# Interface edits in an antibody Fv directed at transcription factor E

The target was the HTH TFE/IIEalpha-type domain of transcription factor E from Pyrobaculum arsenaticum.

Target sequence (residues cited without a prefix): MKDAYLYVVEKSVAWEFDSPEYGRLARKIVELLYERKEDLTDDRIAILLNISTAETRRILQYLMKLNLIGVRKKTTEDYRIEYAWYVDDEIIR

Starting Fv (heavy chain H: and light chain L:, each numbered sequentially): VH: QVQLVQSGAEVKKPGASVKVSCKAFGYTFTRFYTHWVRQAPGQGLEWVGWINPLLGSTNYAQKFQGRVTMTRDTSISTAYMELSRLRSDDTAVYYCARLDFASSALDIWGQGTMVTVSS VL: DIQMTQSPSSVSASVGDRVTIACRASESIDGDLNWYQQRPGKAPQLLIYAASNLQSGVPSRFSGSGSGTDFTLTINSLQPEDFATYYCQQAYLPPLTFGGGTKLEIK

A model of the two together, with the target as the first chain:
Amino acid sequence: MKDAYLYVVEKSVAWEFDSPEYGRLARKIVELLYERKEDLTDDRIAILLNISTAETRRILQYLMKLNLIGVRKKTTEDYRIEYAWYVDDEIIR
Amino acid sequence: QVQLVQSGAEVKKPGASVKVSCKAFGYTFTRFYTHWVRQAPGQGLEWVGWINPLLGSTNYAQKFQGRVTMTRDTSISTAYMELSRLRSDDTAVYYCARLDFASSALDIWGQGTMVTVSS
Amino acid sequence: DIQMTQSPSSVSASVGDRVTIACRASESIDGDLNWYQQRPGKAPQLLIYAASNLQSGVPSRFSGSGSGTDFTLTINSLQPEDFATYYCQQAYLPPLTFGGGTKLEIK
């Protein structure tokens, strides 16, 4: 189950972006989100994986359009909108 | 039952265009890539390209770049392949097929559409 | 582009024989190789995906192996319905190229 999800994430990104490297990054992103069991912003994901925020955003937005990743929108105390990303057992199903 | 049903055989003259349709049944059309593969008489299989029906993005084999256009109409679960500036060596059966990303394989194939290009 | 070379191009065999078909990629494709069977006048059908996994409904006399660049399809104890053309296909990167095919004929 989890291995099938990871394979789908990796191959779909690799093919859409014509880049095996983007596929591997996508796999690392979803692995990170699943193992940490907390919602993370794109900036935080980029820092933790030592990659650019731009690459991270492209991959996250693509995975969201495929329903392979979850996102929560929240308003911060200073009225800013913040997006946090997650992978849980329902998404992997 | 999951299936792909293609439009009927076509006879064209050199220089014309052909548009083949591929209608999906029994599955969510936008969740699977649709591929196109052709086979000239007595020859092997040749990959033409794919379309992501959700996003409309495409990837074409270099040989067909500039002559092939793949589109879809998600409201009727139908993919299309148009090949322009036809020549006699485009004579082939054209198949559509569904890609399943879990296997990365073409697990459902249409019945094929014969396109004959003759003067 | 990743080129796929199948050998032999044809083979004659008898019912009950064991047949092995080879497929080689011009560069590593990890385990991303599929095998298809095509009977005369029919669309191809998926036999094996990811080098060694049998598609649902495929008889266990079919098996696949390999990784990297060298792959094989083995048919144990040929049956009359196995006389067809077999194609490998790499699923590593587009263009998703096929091998040239191997025609399996009755001896």
């Amino acid at each position: 189950m989890k291995d099938a999800y990871l394979y789908v994430v990796e191959k779909s990104v690799a093919w859409e972006f014509d880049s095996p490297e983007y596929g591997r990054l996508a796999r690392k992103i979803v692995e990170l989100l699943y193992e940490r069991k907390e919602d993370l912003t794109d900036d935080r994901i980029a820092i933790l994986l030592n990659i650019s925020t731009a690459e991270t955003r492209r991959i996250l937005q693509y995975l969201m359009k495929l329903n392979l990743i979850g996102v929560r929108k929240k308003t911060t105390e200073d009225y800013r909108i913040e997006y946090a990303w997650y992978v849980d057992d329902e998404i992997i199903r | 039952q999951v299936q792909l049903v293609q439009s009927g055989a076509e006879v064209k003259k050199p220089g014309a265009s052909v548009k083949v349709s591929c209608k999906a049944f029994g599955y969510t059309f936008t969740r699977f890539y649709t591929h196109w593969v052709r086979q000239a008489p007595g020859q092997g299989l040749e990959w033409v390209g794919w379309i992501n029906p959700l996003l409309g993005s495409t990837n074409y084999a270099q040989k067909f770049q500039g002559r092939v256009t793949m589109t879809r109409d998600t409201s009727i679960s139908t993919a299309y392949m148009e090949l322009s500036r036809l020549r006699s060596d485009d004579t082939a059966v054209y198949y559509c097929a569904r890609l399943d990303f879990a296997s990365s394989a073409l697990d459902i194939w249409g019945q094929g559409t014969m396109v004959t290009v003759s003067s | 582009d990743i080129q796929m070379t199948q050998s032999p191009s044809s083979v004659s065999a008898s019912v009950g024989d064991r047949v092995t078909i080879a497929c080689r990629a011009s560069e590593s494709i990890d385990g991303d190789l599929n095998w298809y069977q095509q009977r005369p006048g029919k669309a191809p059908q998926l036999l094996i995906y990811a080098a060694s996994n049998l598609q649902s409904g495929v008889p266990s006399r079919f098996s696949g192996s390999g990784s990297g660049t060298d792959f094989t399809l083995t048919i144990n104890s040929l049956q009359p319905e196995d006389f067809a053309t077999y194609y490998c296909q790499q699923a590593y990167l587009p263009p998703l190229t096929f091998g040239g095919g191997t025609k399996l004929e009755i001896k």

All structures and binding effects described here were predicted computationally, and none was measured.

## CDR-H2, CDR-H3 and the target helices

With H:L55V, the predicted hold of the binder on the target loosened slightly. In the starting design, H:Leu55 of CDR-H2 lay against the helical residues Tyr62 and Lys65. Valine is one carbon shorter and may have covered them less well, but the variant could not be placed reliably on the target. The starting design remained the running best.

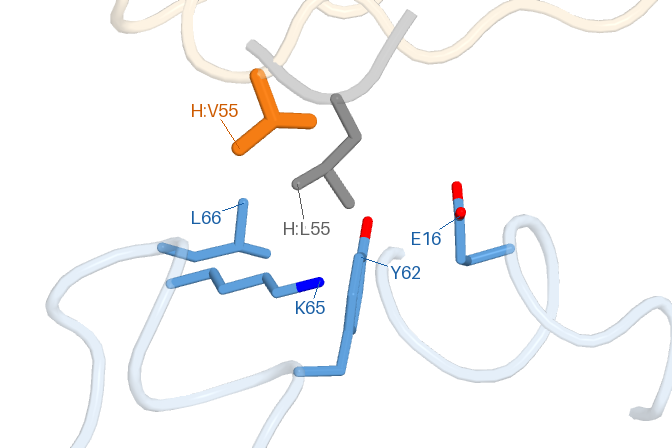
H:L55V near Glu16, Tyr62, Lys65 and Leu66, with the old side chain in gray, the new one in orange and target residues in blue. Only one of the repeated predictions is pictured each time, with dashes for its possible hydrogen bonds; some don't hold up in repeat predictions, and the text doesn't count them.

For H:S104L, the computed verdict was a loss. H:Ser104 of CDR-H3 had hydrogen-bonded to Tyr7 and rested against both Tyr7 and Trp15. A leucine side chain cannot make that bond, and no dependable model showed what it did instead. The edit was dropped.

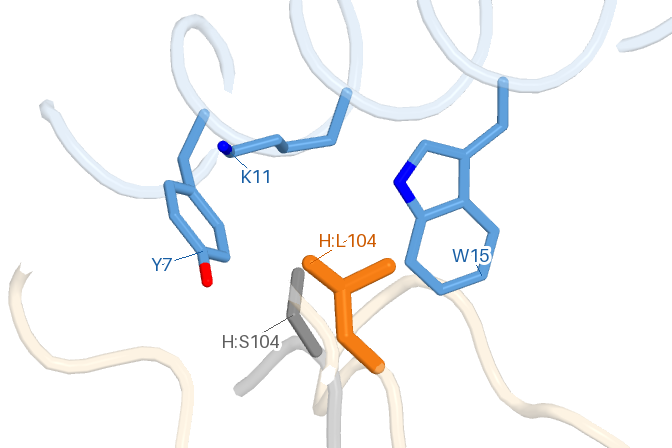
H:S104L beside target Tyr7, Lys11 and Trp15.

For predicted binding, the combination of H:L55V, H:S57T, H:S103I and L:P95K was highly beneficial, and it became the running best. H:Val55 kept Tyr62 but no longer reached Lys65. H:Thr57 preserved the serine's hydrogen bond to Glu16 and, with its extra methyl group, also packed against that residue. Neither H:Ile103 nor L:Lys95 touched the target consistently.

Elsewhere, H:Arg31 gained a hydrogen bond to the Lys65 backbone, and H:Tyr33 engaged Trp15 and the Glu16 backbone. Packing was lost between H:Phe101 and Val8, H:Ser104 and Trp15, and L:Leu93 and Pro20. These shifts suggested a reseating of the Fv, for which no single edit could be credited.

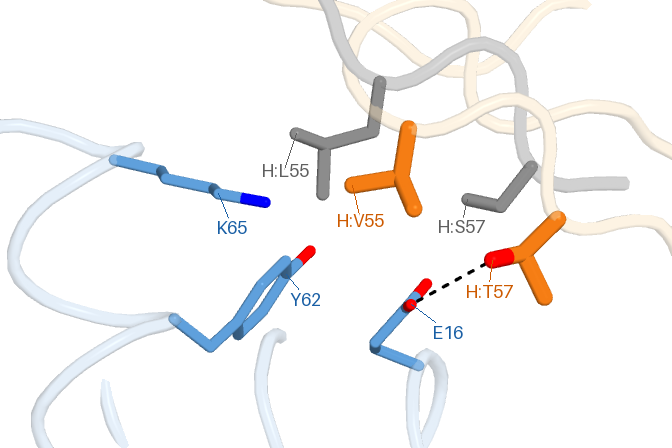
H:L55V and H:S57T with target Glu16, Tyr62 and Lys65.

With H:V55I, the modelled hold loosened greatly, and valine was retained. Isoleucine still met Tyr62, and H:Tyr33 gained a hydrogen bond to Glu16, but H:Arg31 lost the Lys65 backbone and H:Leu54 left Leu66. Adding a carbon to this β-branched side chain may have pushed the neighbouring loops away from that end of the helix.

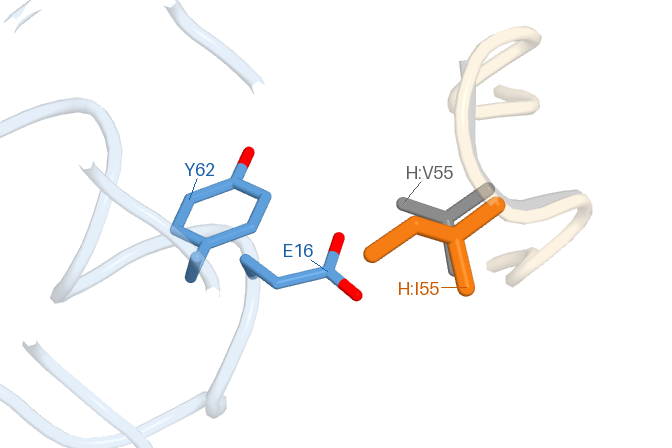
H:V55I beside target Glu16 and Tyr62.

## The loops around Trp15 and Lys11

H:N59Y, H:F101E, L:P94I and L:L96M were assessed together, and the verdict was a large predicted loss. H:Phe101 had covered Lys11, Ser12 and Trp15, L:Pro94 and L:Leu96 had lined Trp15, and H:Asn59 had only grazed Asp18. The variant had no well-defined binding mode and was discarded. Placing a carboxylate beside the indole while reshaping its other neighbours plausibly disrupted a nonpolar enclosure.

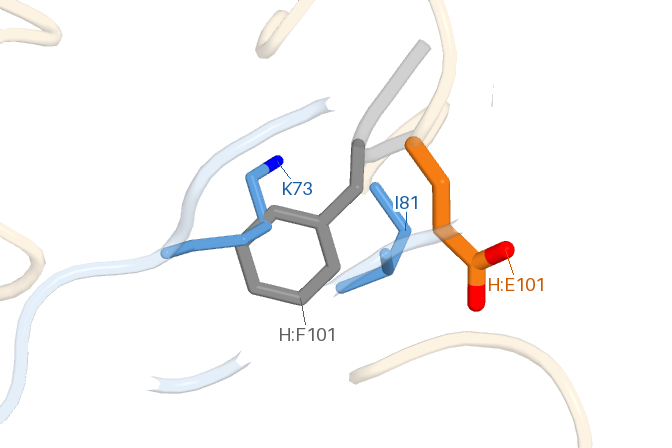
H:F101E with target Lys73 and Ile81, the old binder superimposed on the new pose.

The set H:R31Y, H:T57K, L:D32W and L:P94V was strongly detrimental to predicted binding and was not kept. It removed the side chains that had bonded to the Lys65 backbone and to Glu16, along with the proline against Trp15. It also removed L:Asp32 of CDR-L1, whose carboxylate had formed a hydrogen bond with Tyr7 and a salt bridge with Lys11. The resulting complex was too uncertain to interpret, although the loss of polar partners was a likely contributor.

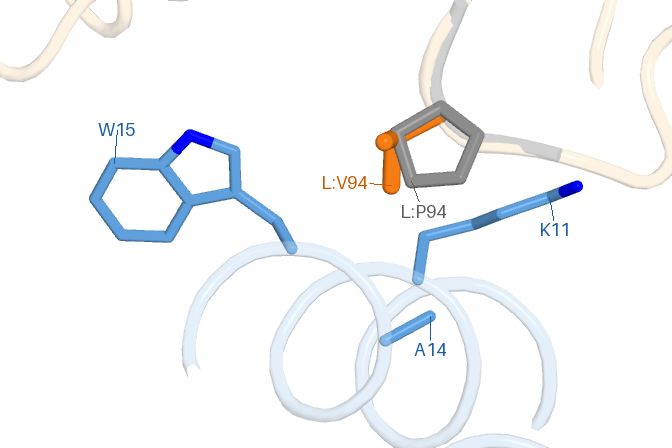
L:P94V with target Lys11, Ala14 and Trp15, the old binder superimposed on the new pose.

With H:S104L, now applied to the four-edit running best, the predicted hold was essentially unchanged. Leucine gave up the hydrogen bond to Tyr7 but spread across Tyr7, Lys11 and Trp15. Meanwhile, the bonds from H:Arg31 to the Lys65 backbone and from the L:Ala91 backbone to Lys11 disappeared, as did the contact of H:Leu54 with Leu66. Gains and losses appeared to cancel, and serine stayed.

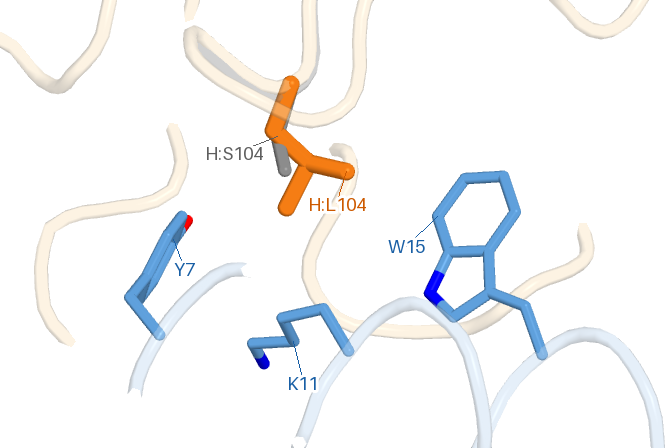
H:S104L against target Tyr7, Lys11 and Trp15.

For L:L93K, the computed verdict was a probable loss, and the edit was not adopted. Leucine and lysine alike only brushed Trp15 from this CDR-L3 position, so the contacts did not explain the result.

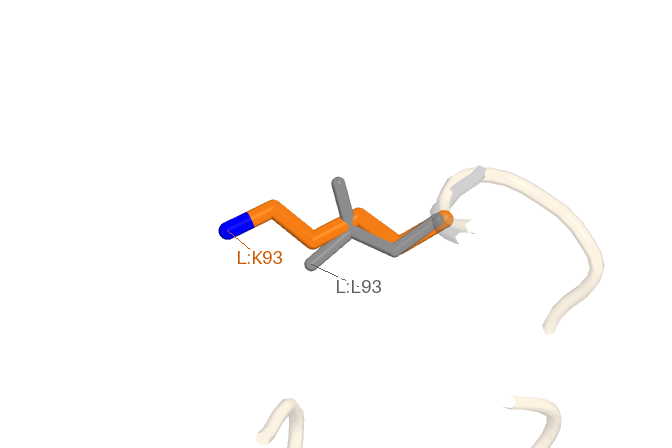
L:L93K, with no target residue near enough to be drawn.

For predicted binding, L:L96V was slightly beneficial, and it joined the running best. Valine sat against Trp15 as leucine had, while H:Leu54 lost its contact with Leu66. A smaller aliphatic group in CDR-L3 may have accommodated the indole more comfortably, although no new contact accounted for the gain.

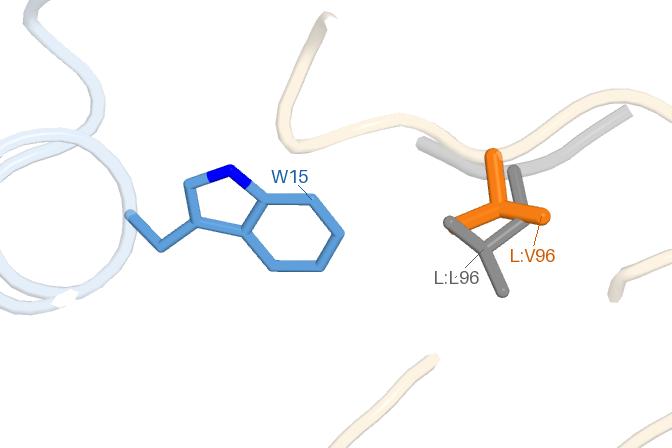
L:L96V beside target Trp15.

With H:S104L on the background containing L:Val96, the modelled hold tightened slightly, and the edit was carried forward. Leucine again exchanged the Tyr7 hydrogen bond for nonpolar contact with Tyr7, Lys11 and Trp15. The backbones of L:Ala91 and L:Tyr92 lost their bonds to Lys11, but this time H:Arg31 stayed on the Lys65 backbone, which may have tipped the balance. The same edit had thus been unfavorable, neutral or mildly favorable depending on the surrounding sequence.

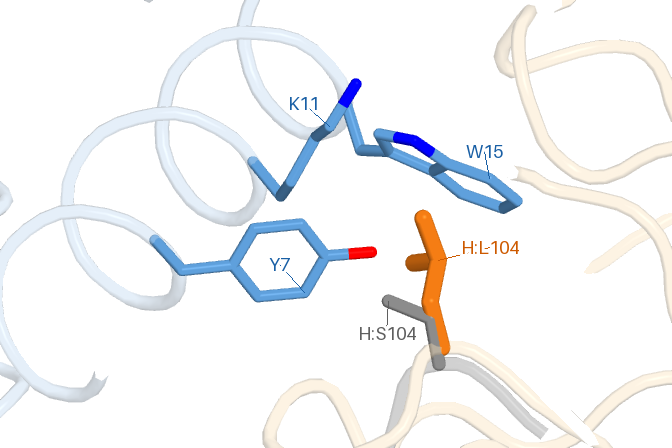
H:S104L with target Tyr7, Lys11 and Trp15.

## The heavy-chain loops from Tyr7 to Leu66

H:R31K, H:Y33A, H:L99V and H:L104F were evaluated as a group and returned a large predicted loss. In CDR-H1, H:Arg31 had bonded to the backbones of Lys65 and Leu66, and H:Tyr33 had bridged Trp15 and the Glu16 backbone. Neither lysine nor alanine kept a persistent contact. H:Val99 and H:Phe104 retained their predecessors' partners, but H:Phe101 came away from Lys11, Ser12 and Trp15.

New contacts of H:Trp50 with Glu16, H:Asn59 with Asp18 and the L:Ala91 backbone with Lys11 evidently did not compensate, and the variant was rejected. Lysine kept the charge of arginine but lacked its broad hydrogen-bonding guanidinium group, a difference whose cost was not isolated here.

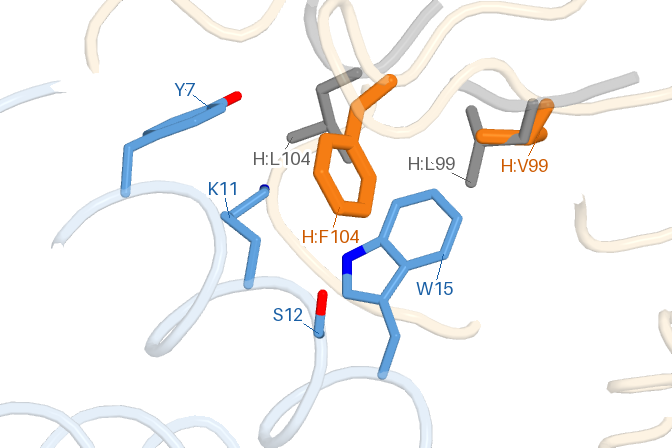
H:L104F and H:L99V with target Tyr7, Lys11, Ser12 and Trp15.

H:L54I was detrimental to computed binding, so leucine was kept. H:Leu54 of CDR-H2 had leaned on Lys65, whereas isoleucine made only glancing contact with Lys65 and Leu66. Moving the branch closer to the backbone probably drew nonpolar surface away from the lysine's aliphatic stem. A new contact between L:Pro94 and Asp18 did not make up the difference.

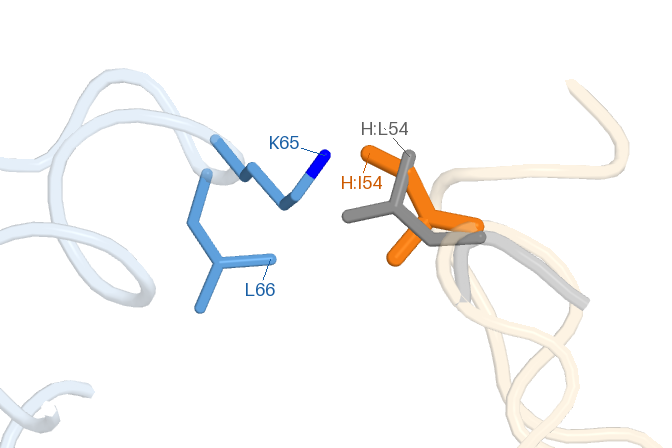
H:L54I beside target Lys65 and Leu66.

With H:T57R, the predicted hold loosened, and the running best stood. Arginine still lay against Glu16 and replaced threonine's hydrogen bond with a salt bridge. Complementary charge was therefore not enough. Ordering and partly desolvating a long, flexible side chain may have cost more than the ion pair returned.

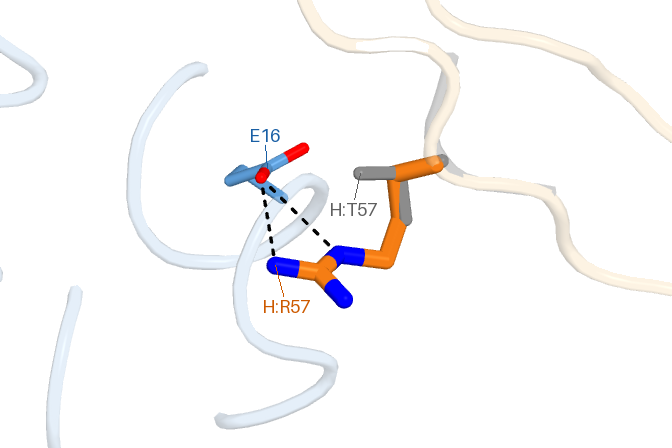
H:T57R beside target Glu16.

For H:V55I, H:L104A, L:L93K and L:K95L together, the computed verdict was a large loss, and none was retained. H:Val55 had contacted Tyr62 and H:Leu104 had spanned Tyr7, Lys11 and Trp15, while the two light-chain positions had offered little direct contact. No trustworthy arrangement emerged for the variant. H:V55I and probably L:L93K had been unfavorable alone on an earlier background, making them plausible contributors.

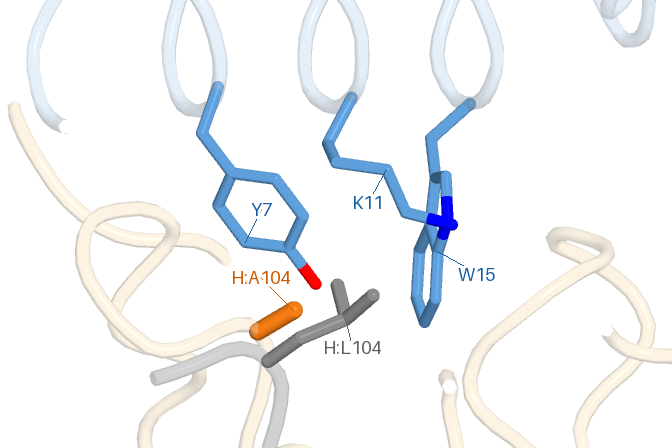
H:L104A with target Tyr7, Lys11 and Trp15.

The combination of H:R31I, H:A102L, H:L104N and L:P94Y was severely detrimental to predicted binding and was set aside. Isoleucine could not reproduce the arginine's bonds to the target backbone, asparagine put a polar amide where leucine had packed, and tyrosine added bulk where proline had met Trp15. H:Ala102 had only skimmed Tyr7 and Val8. Because the placement of the variant was uncertain, these explanations remained inferences from the old contacts.

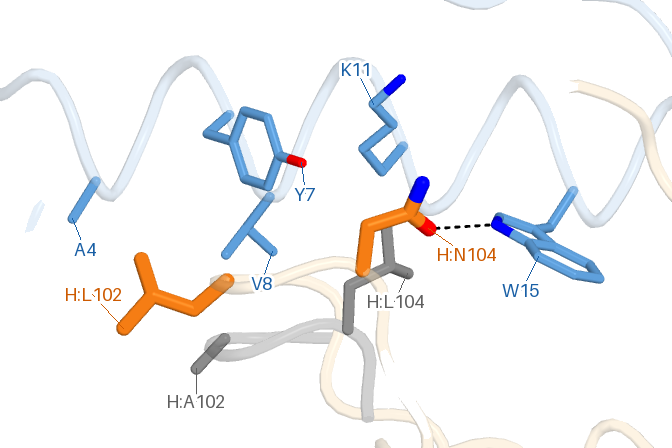
H:L104N and H:A102L with target Ala4, Tyr7, Val8, Lys11 and Trp15.

## The Trp15 pocket and the interface rim

With H:T57S, H:I103S, H:L104A and L:V96L, the expected hold was about the same, and the running best was unchanged. Three of these edits restored starting residues: H:Ser57 still bonded to Glu16, H:Ser103 stayed clear of the target, and L:Leu96 still met Trp15. H:Ala104 reached Tyr7 and Lys11 but not Trp15.

Packing appeared between H:Leu54 and Leu66, H:Phe101 and Val8, and L:Asp32 and Tyr7. In exchange, H:Tyr33 lost the Glu16 backbone, H:His35 lost Trp15 and H:Val55 lost Tyr62. The interface seemed able to redistribute its contacts at little net cost.

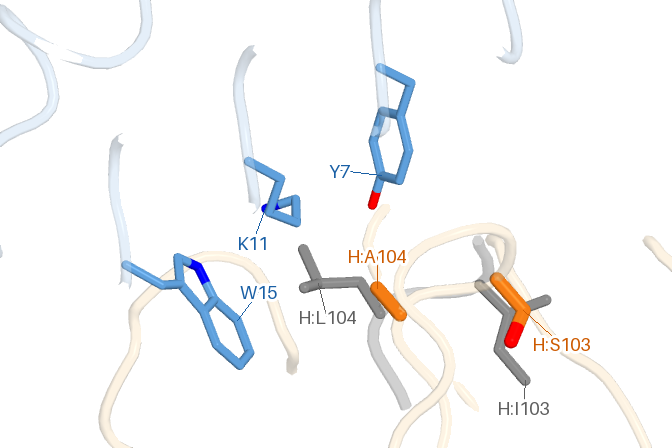
H:L104A and H:I103S with target Tyr7, Lys11 and Trp15.

The verdict on H:V55G was a slight predicted loss, and valine stayed. Without a side chain, glycine gave up the contact with Tyr62, while H:Tyr33 gained a hydrogen bond to Glu16. Set against the earlier isoleucine result, this suggested that an empty space here was easier to tolerate than a poorly shaped group.

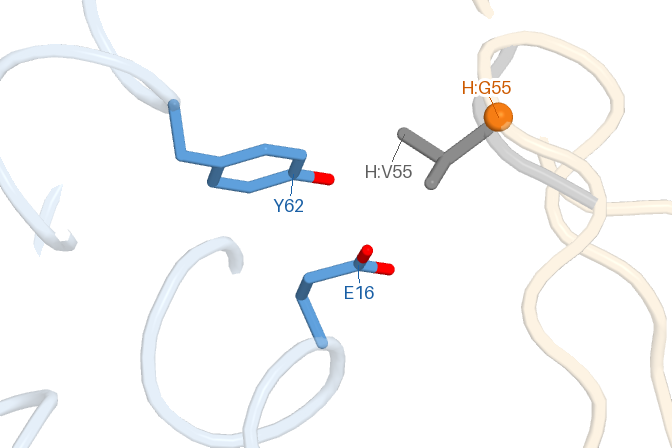
H:V55G near target Glu16 and Tyr62.

For modelled binding, L:A91S was neutral and was not carried forward. The alanine methyl in CDR-L3 had rested on Trp15, whereas the more polar serine made only marginal contact. H:Leu54 regained Leu66, perhaps offsetting that small change.

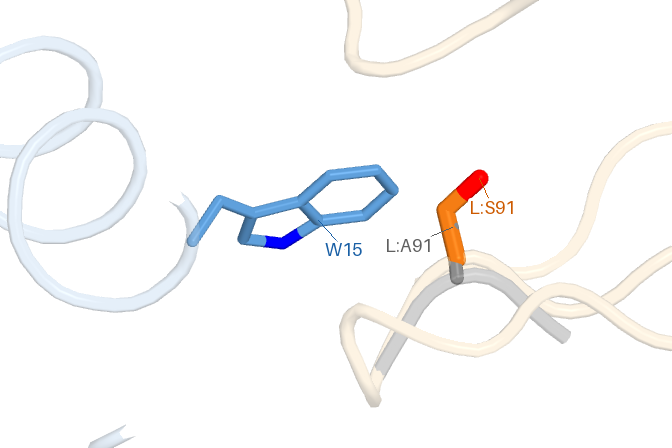
L:A91S beside target Trp15.

With H:A102Y, the predicted hold was effectively unchanged, and alanine was retained. This CDR-H3 residue had scarcely reached Tyr7 and Val8, while the tyrosine lay against Ala4 and Val8. The added surface may have been too peripheral to matter.

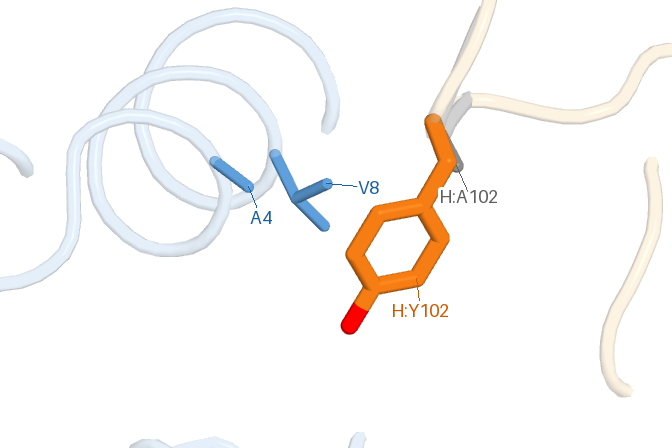
H:A102Y with target Ala4 and Val8.

## The resulting interface

The best design overall carried H:L55V, H:S57T, H:S103I, H:S104L, L:P95K and L:L96V. Its predicted binding was far better than that of the starting Fv, and its interface was modelled with confidence.

Final Fv: VH: QVQLVQSGAEVKKPGASVKVSCKAFGYTFTRFYTHWVRQAPGQGLEWVGWINPLVGTTNYAQKFQGRVTMTRDTSISTAYMELSRLRSDDTAVYYCARLDFAILALDIWGQGTMVTVSS VL: DIQMTQSPSSVSASVGDRVTIACRASESIDGDLNWYQQRPGKAPQLLIYAASNLQSGVPSRFSGSGSGTDFTLTINSLQPEDFATYYCQQAYLPKVTFGGGTKLEIK

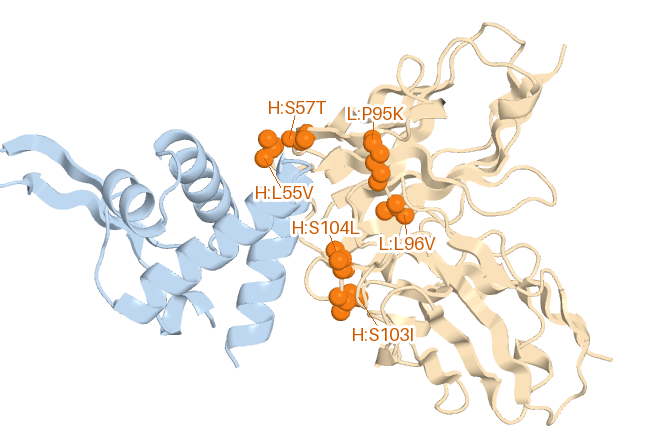
The final complex, with the target in pale blue, the binder in pale orange and side chains that differ from the start as orange spheres.

The predictions favored a binder that enclosed Trp15 with aromatic side chains (H:Tyr33, H:His35, H:Trp50 and H:Phe101) and aliphatic ones (H:Leu99, H:Leu104, L:Ala91, L:Pro94 and L:Val96). The advantages of L:Val96 and H:Leu104 were slight, and the latter depended on background. Polar contacts surrounded this core: a small hydroxyl residue at H:57 for Glu16, H:Asn52 for Glu16 and Tyr62, the L:Asp32 carboxylate for Tyr7 and Lys11, and H:Arg31 for the backbones of Lys65 and Leu66. Several of these residues were changed only in groups or not at all, so their individual importance was inferred.

Along Tyr62 and Lys65, the predictions were sensitive to shape, favoring leucine at H:54 and, once the accompanying edits were present, valine at H:55. They disfavored isoleucine at either position, arginine at H:57 and probably lysine at L:93, as well as combinations that stripped aromatic rings from Trp15 or removed the polar anchors. Neither a new salt bridge to Glu16 nor extra packing near Ala4 was enough to improve predicted binding.